User: How can a small helical binder grip a surface where exposed leucines lie among charged side chains? The target is regulatory protein RecX from Actinomycetes, and the design is a 65-residue minibinder.

Target: MAPIVRREPTPGSPADRQPEADPEQVARTILLRRLTAAPRSRSDLRGDLLKRGIPEDVADRALDRFVEVGLIDDASYSRMWVESRQRTRGVATSALRQELRRKGIEDVLVEAALSGIDPDSERERARQLVRVKARTMSRLDPQVRVRRLVGMLQRRGYSGAVAYGVVLEVLGDDVAEVGVAGAESFAQAGE

Starting binder: DDDDSDSEIRRMMRARMIKLMKVLKEELREARKRPGGGDDDDFFRILLELLKILMKSFKRWKRNN

Predicted starting complex, target first:
């Protein structure tokens, strides 16, 4: 076995705690540490390795091995991310796409993870968000209730018109008068 | 329908954690075999700490899911 001539452990890395650091072992330790904390994309992990001084060829070999054994799986990561963000936040598809791109996921995998989302499903999730949140607002004036629910949806990437439509659909007769006033307000502001 | 999708994601998350525990246990076994390796080795202790963290996280995840 050929000797490894150069190893440069990164300060603060697991290599600082070992008598003789093998760059591949250091890379595996970093990957195990990061993956123990949470699922990660290949791109995030590669960045971590390079920032800690792991040579590119060593990093890519370690990453490829972890992909091979299934510890790194960007397709599964993307599906779990979409499900989590939709369930907990109801984020619009356009926002999900940008989030996955920021995670370094290839466009093919981004679109595959989003492919199961249709407009009706997305709107139904917005309705569910409104239903759940509205239960805590039964004491509020209808105008305040509508305003807060619309704002909640707008912060998740829905347009004002779509947000108003969803809120009025869910709340129904309880806020019908507020919807007319709100539509008039938007029309006046848009002029 | 949504229950089936939740079951799939939960299975994926469980499988990931179990596989990671398996890999950590194998790394610990290999670390013990190396010359100068053993329970006092800094690398061995790091791997043990990661396994403990993962086991605690897995128990917490099971309670919440």
């Amino acid at each position: 076995m050929a000797p490894i001539v150069r190893r440069e452990p990164t300060p603060g890395s697991p290599a600082d705690r070992q008598p003789e650091a093998d760059p591949e072992q250091v890379a595996r330790t970093i990957l195990l540490r990061r993956l123990t904390a949470a699922p990660r994309s290949r791109s995030d992990l590669r960045g971590d390795l390079l920032k800690r001084g792991i040579p590119e060829d060593v990093a890519d070999r370690a990453l490829d091995r972890f992909v091979e054994v299934g510890l790194i799986d960007d397709a599964s990561y993307s599906r779990m991310w979409v499900e989590s963000r939709q369930r907990t936040r109801g984020v619009a598809t356009s926002a999900l796409r940008q989030e996955l791109r920021r995670k370094g996921i290839e466009d093919v995998l981004v679109e595959a993870a989003l492919s199961g989302i249709d407009p009706d499903s997305e709107r139904e999730r917005a309705r569910q968000l409104v239903r759940v949140k509205a239960r805590t607002m039964s004491r509020l004036d209808p105008q305040v209730r509508v305003r807060r629910l619309v704002g909640m949806l707008q912060r998740r990437g829905y347009s004002g018109a779509v947000a108003y439509g969803v809120v009025l659909e869910v709340l129904g007769d309880d806020v019908a008068e507020v919807g007319v006033a709100g539509a008039e307000s938007f029309a006046q502001a848009g002029e | 329908d949504d229950d089936d999708s939740d079951s799939e994601i939960r299975r994926m998350m469980r499988a990931r954690m179990i596989k990671l525990m398996k890999v950590l246990k194998e790394e610990l076994r290999e670390a013990r075999k190396r010359p100068g390796g053993g329970d006092d080795d800094d690398f061995f202790r790091i791997l043990l700490e990661l396994l403990k963290i993962l086991m605690k996280s897995f128990k917490r995840w099971k309670r919440n899911n």

Reply: It has to cover the greasy patches while accommodating their polar neighbours. The structures and binding effects discussed here, however plausible, are computed rather than measured.

User: Does R16D reduce the binder's affinity for the target?

Reply: Yes, predicted affinity falls sharply. Arg16, on the binder's first helix, hydrogen-bonds to the backbone of target Leu35 and rests against Ala38 and Pro39. Aspartate is short and cannot donate that bond, which may be why no reliable pose emerges.

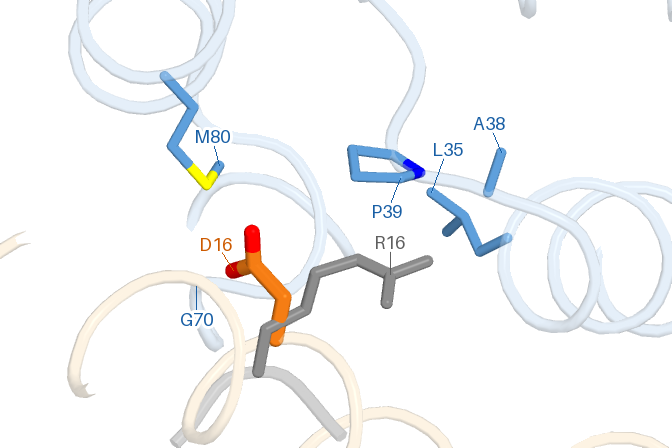
R16D overlaid on the earlier pose near target Leu35, Ala38 and Pro39, with the old side chain gray, the new orange and target residues blue. In every panel, a dashed line is a polar contact in that particular model; only those that persist from model to model count as bonds in the text.

User: If you tried L47F+I53R, what would you anticipate?

Reply: A large predicted decline. On the binder's second helix, Leu47 grazes target Leu32 and Ile53 lies against Thr36. Added bulk or charge could be responsible for the variant having no dependable placement.

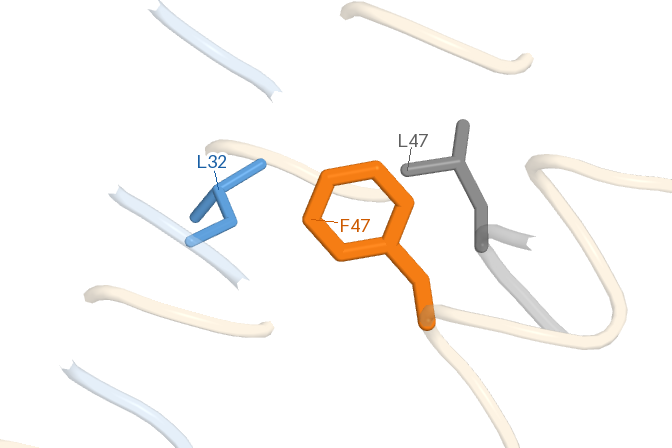
L47F overlaid on the earlier pose, beside target Leu32.

User: Comment on whether L47Y+L50I favours or disfavours binding.

Reply: It strongly disfavours modelled binding, leaving the pose uncertain. Binder Leu50, also on the second helix, covers target Leu32 and Arg33. Isoleucine's branching might spoil that fit, but the tyrosine could equally be responsible.

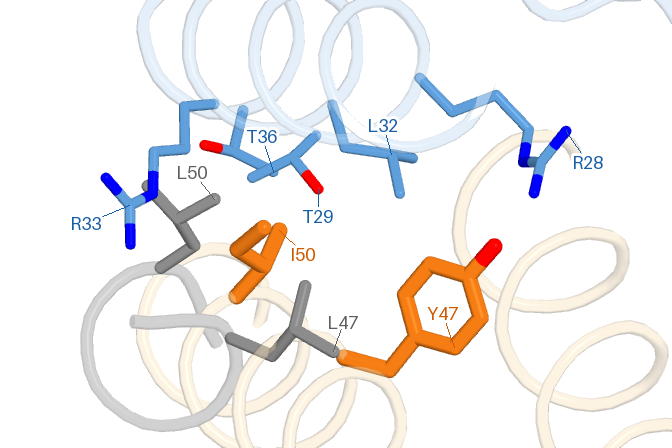
L47Y+L50I near target Leu32, Arg33 and Thr36.

User: Does R16M leave binding unchanged?

Reply: No, predicted binding drops steeply, with no reliable pose. Methionine retains much of arginine's length but cannot donate a hydrogen bond to target Leu35, so reach alone seems insufficient.

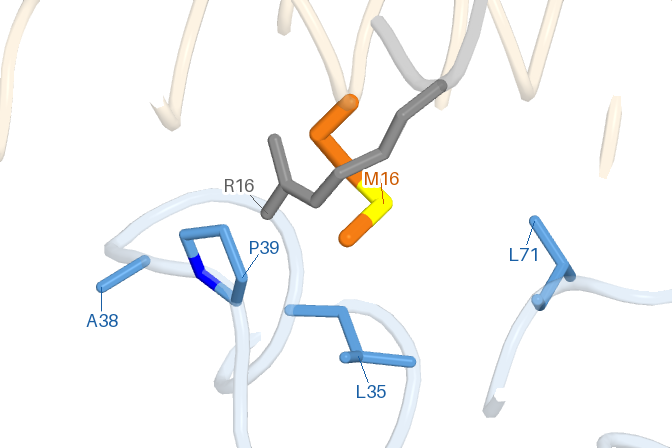
R16M near target Leu35, Ala38 and Pro39.

User: Is binding lost with L47E?

Reply: Yes, computed binding declines greatly and the placement becomes uncertain. Binder Leu47's faint contact with target Leu32 hardly explains this; perhaps the leucine supports the binder's own core, where a charge would be costly.

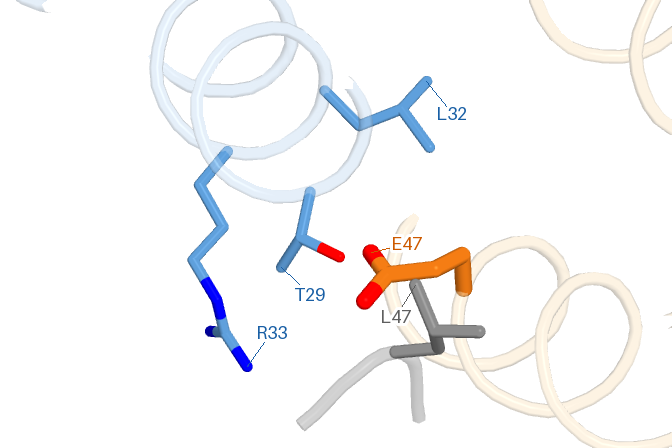
L47E near target Thr29, Leu32 and Arg33.

User: Does I9N undermine what the running best, still the starting design, does well?

Reply: No, it improves predicted binding and is carried forward. Ile9, early in the binder's first helix, lies against target Glu83, whereas asparagine only brushes Met80 and Glu83. These contacts don't explain the gain, though an amide may suit the charged neighbour better.

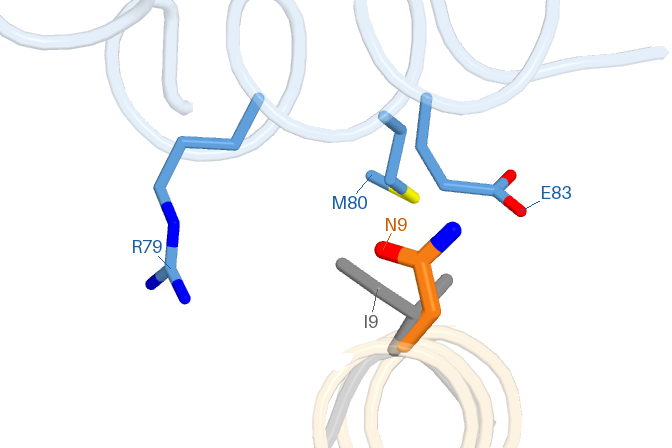
I9N near target Arg79, Met80 and Glu83.

User: Does E8I+R16D reduce affinity?

Reply: Yes, heavily in the prediction, and no trustworthy pose remains. Glu8, on the binder's first helix, only skims target Arg79. R16D is already damaging alone, so this says little about isoleucine.

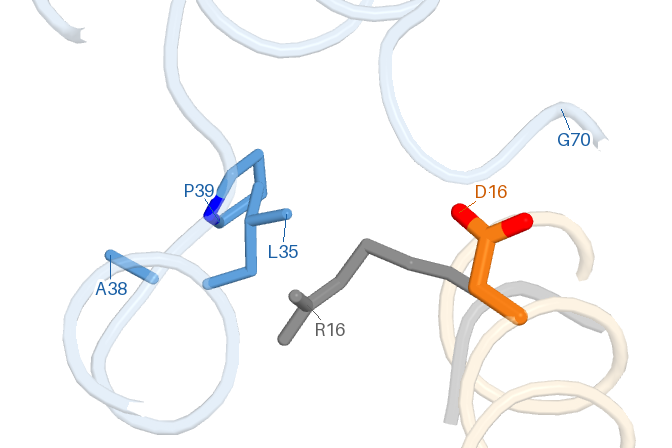
R16D overlaid on the earlier pose, near target Leu35, Ala38 and Pro39.

User: What would you anticipate from M12R?

Reply: A steep decline in predicted binding. Met12, on the binder's first helix, nestles against target Ser76, Arg79 and Met80. Arginine finds no lasting contact and the binder docks differently, possibly because Arg79 repels it.

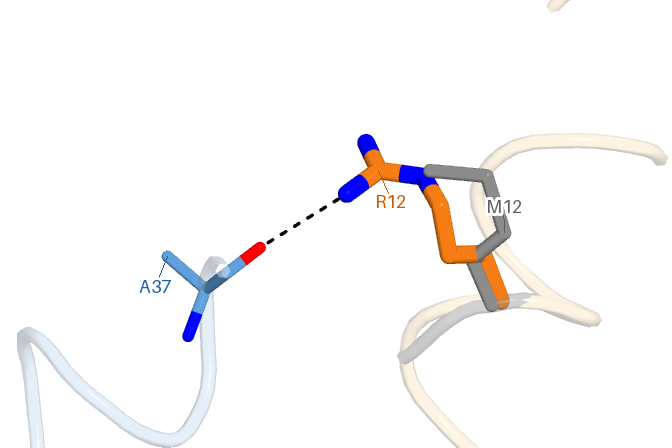
M12R near target Ala37, with the old binder overlaid on the new pose.

User: Does F43D favour or disfavour binding?

Reply: It is predicted to disfavour binding strongly. Phe43, on the binder's second helix, leans on target Gln25, which aspartate scarcely reaches. The pose shifts and binder Lys19 leaves target Gly70, suggesting that the ring helps seat the binder.

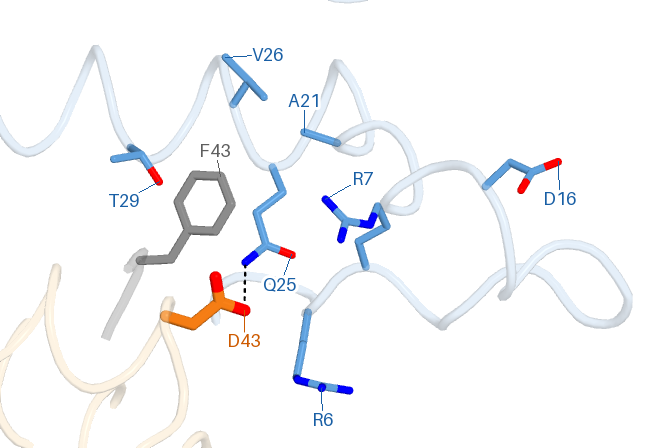
F43D near target Gln25, Val26 and Thr29.

User: Does L24F+E27M leave binding unchanged?

Reply: No, modelled binding goes far down. On the binder's first helix, Leu24 contacts target Leu32 and Glu27 grazes Arg28. In the variant's different pose, phenylalanine has no stable partner and methionine meets target Val69. Either change could be responsible.

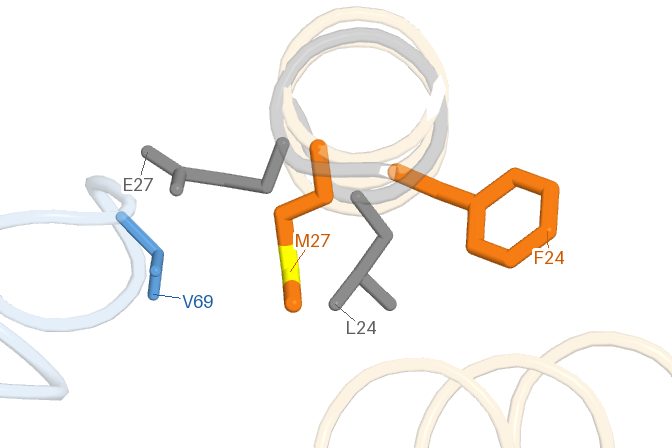
L24F+E27M near target Val69, with the old binder overlaid on the new pose.

User: Is binding lost with R16Y?

Reply: No, predicted binding increases, and the change joins I9N in the running best. Tyrosine hydrogen-bonds to the backbones of both target Leu35 and Ala38, and lies against them and Pro39. Target Thr36 also trades binder Leu54 for Leu50. Tyrosine and arginine both offer a far-reaching donor, which aspartate and methionine lack, and the ring probably adds a snugger fit.

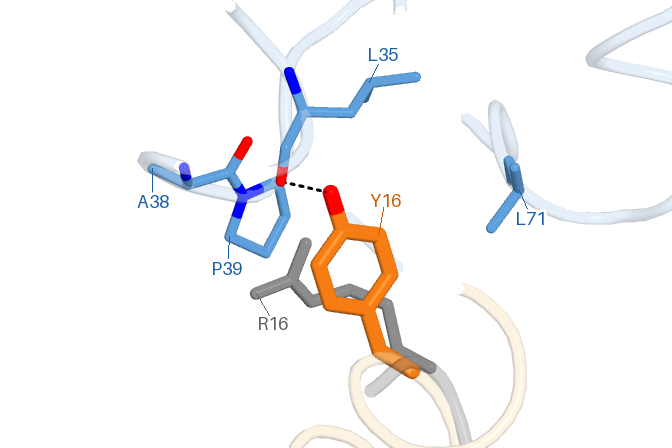
R16Y near target Leu35, Ala38 and Pro39.

User: Does L50F undermine the running best?

Reply: Yes, predicted binding weakens. Phenylalanine keeps leucine's contacts with target Leu32, Arg33 and Thr36 and adds Thr29, but the pose shifts. Binder Lys19 gains a salt bridge to target Asp73, while binder Asn9 loses a hydrogen bond it has by now formed with Glu83. The larger ring may lever the binder out of position.

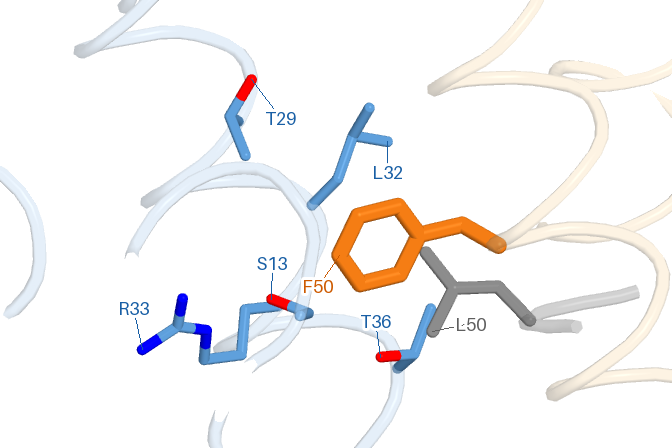
L50F near target Thr29, Leu32, Arg33 and Thr36.

User: Does E27V reduce affinity?

Reply: Yes, computed affinity falls. In the running best, binder Glu27 forms a salt bridge with target Arg28. Valine instead meets target Val69 in a different pose, as methionine does, so the charge pair may help orient the binder.

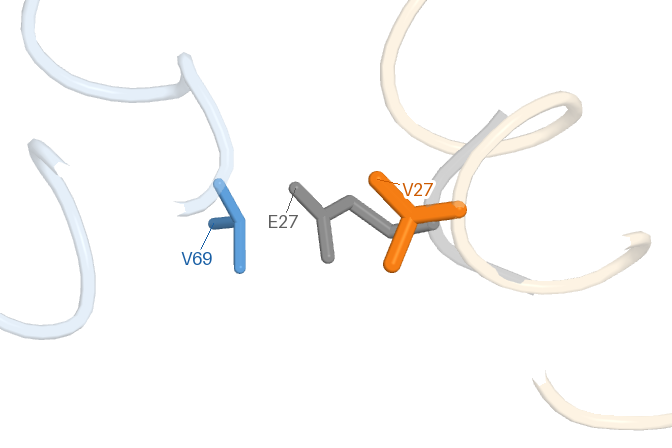
E27V near target Val69, with the old binder overlaid on the new pose.

User: What would you anticipate from L20V+L24Y?

Reply: A large predicted decline, without a reliable pose. Along the binder's first helix, Leu20 covers target Thr36 and Leu71, and Leu24 covers Leu32. Shrinking one and enlarging the other plausibly spoils this hydrophobic fit, though their effects cannot be separated.

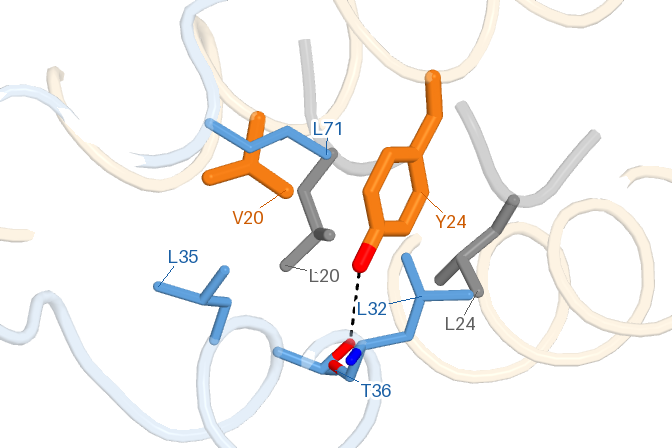
L20V+L24Y near target Leu32, Leu35, Thr36 and Leu71.

User: Comment on whether D6A+L54A favours or disfavours binding.

Reply: It favours predicted binding, and both changes are kept. Asp6, near the binder's N-terminus, pairs with target Arg87 but sits close to the like-charged Glu83; alanine only brushes both. Position 54, on the second helix, grazes target Thr36 before and after. Binder Tyr16 gains contact with target Leu71, and binder Lys19 hydrogen-bonds to the backbone of target Val69, though binder Arg34 approaches target Arg28. Relieved acid repulsion may help, but neither change is tested alone.

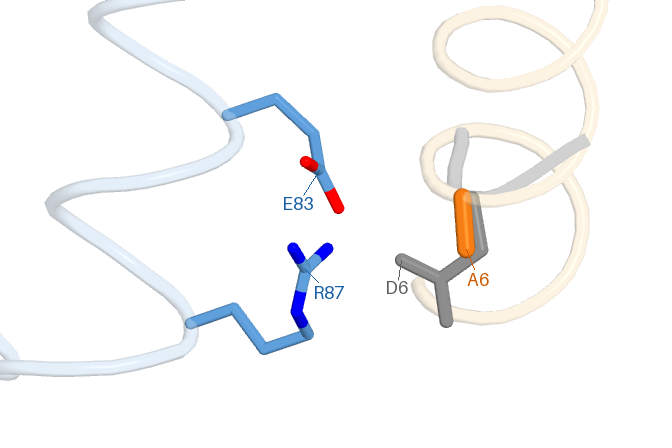
D6A near target Glu83 and Arg87.

User: Does M17W+K19I leave binding unchanged?

Reply: No, expected binding plunges, with no dependable placement. On the binder's first helix, Met17 has no lasting target contact, while Lys19 bonds to target Val69 and rests on Leu71. Isoleucine forfeits that bond, though tryptophan's bulk could also matter.

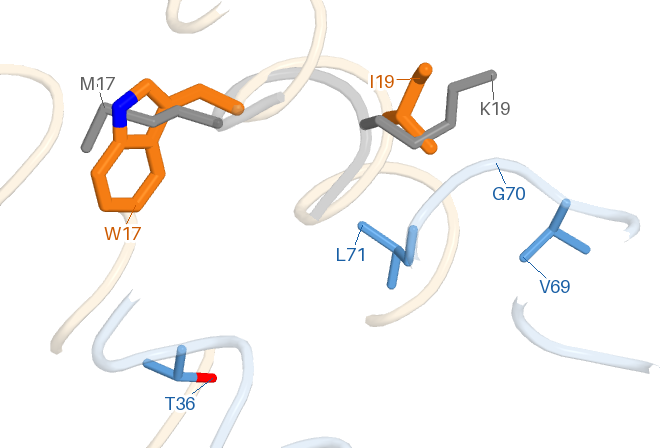
M17W+K19I overlaid on the earlier pose, near target Val69, Gly70 and Leu71.

User: Is binding lost with L24V+R34Q?

Reply: Yes, predicted binding declines sharply. Glutamine removes the like-charge pairing between Arg34, in the binder's loop, and target Arg28, but valine hardly reaches target Leu32. The pose shifts: binder Leu47 and Leu51 gain contacts, while Met12, Lys19 and Phe43 lose some. The shortened side chain is a plausible, unproven cause.

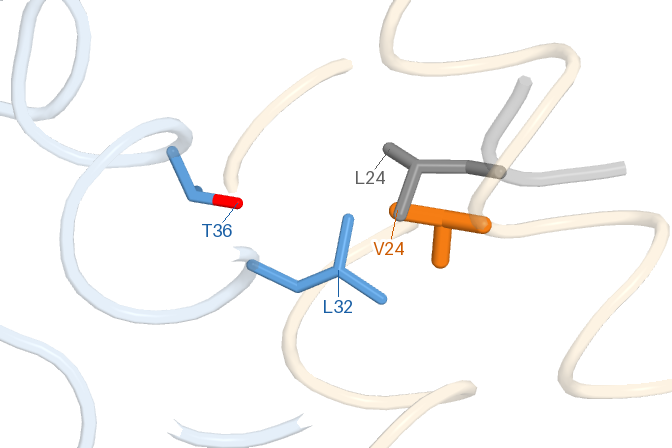
L24V near target Leu32 and Thr36.

User: Which design comes out best, and what does this target want?

Reply: The best carries D6A+I9N+R16Y+L54A, with a confidently modelled interface and far better predicted binding than the start.

Final binder: DDDDSASENRRMMRAYMIKLMKVLKEELREARKRPGGGDDDDFFRILLELLKIAMKSFKRWKRNN

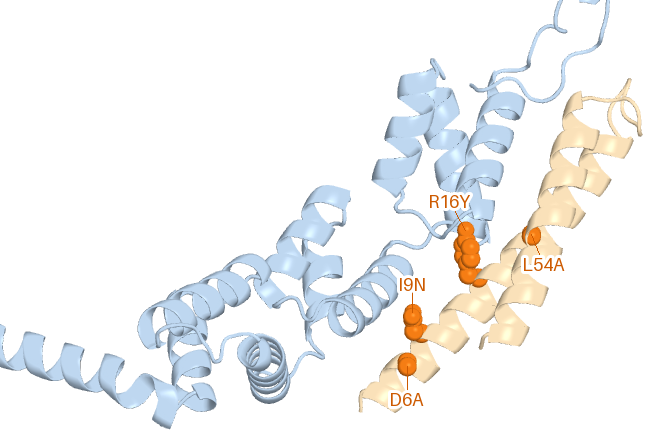
The final complex, with the target pale blue, the binder pale orange and side chains differing from the start as orange spheres.

The predictions favour a hydrophobic centre, with binder Leu20, Val23, Leu24, Leu50 and Ile53 covering target Leu32, Leu35, Thr36 and Leu71. Binder Met12 against target Arg79 and Met80, and binder Phe43 against target Gln25, extend it on either side.

They also favour well-placed polar groups on the binder: tyrosine at 16 for the target backbone at Leu35 and Ala38, asparagine at 9 for Glu83, lysine at 19 for the Val69 backbone, and glutamate at 27 for Arg28. Alanines at binder positions 6 and 54 help as a pair.

They argue against removing the donor at binder position 16, putting arginine at 12 or acids at 43 and 47, and enlarging Leu50. Replacing Leu20 or Leu24 also looks risky, although that evidence comes only from paired changes.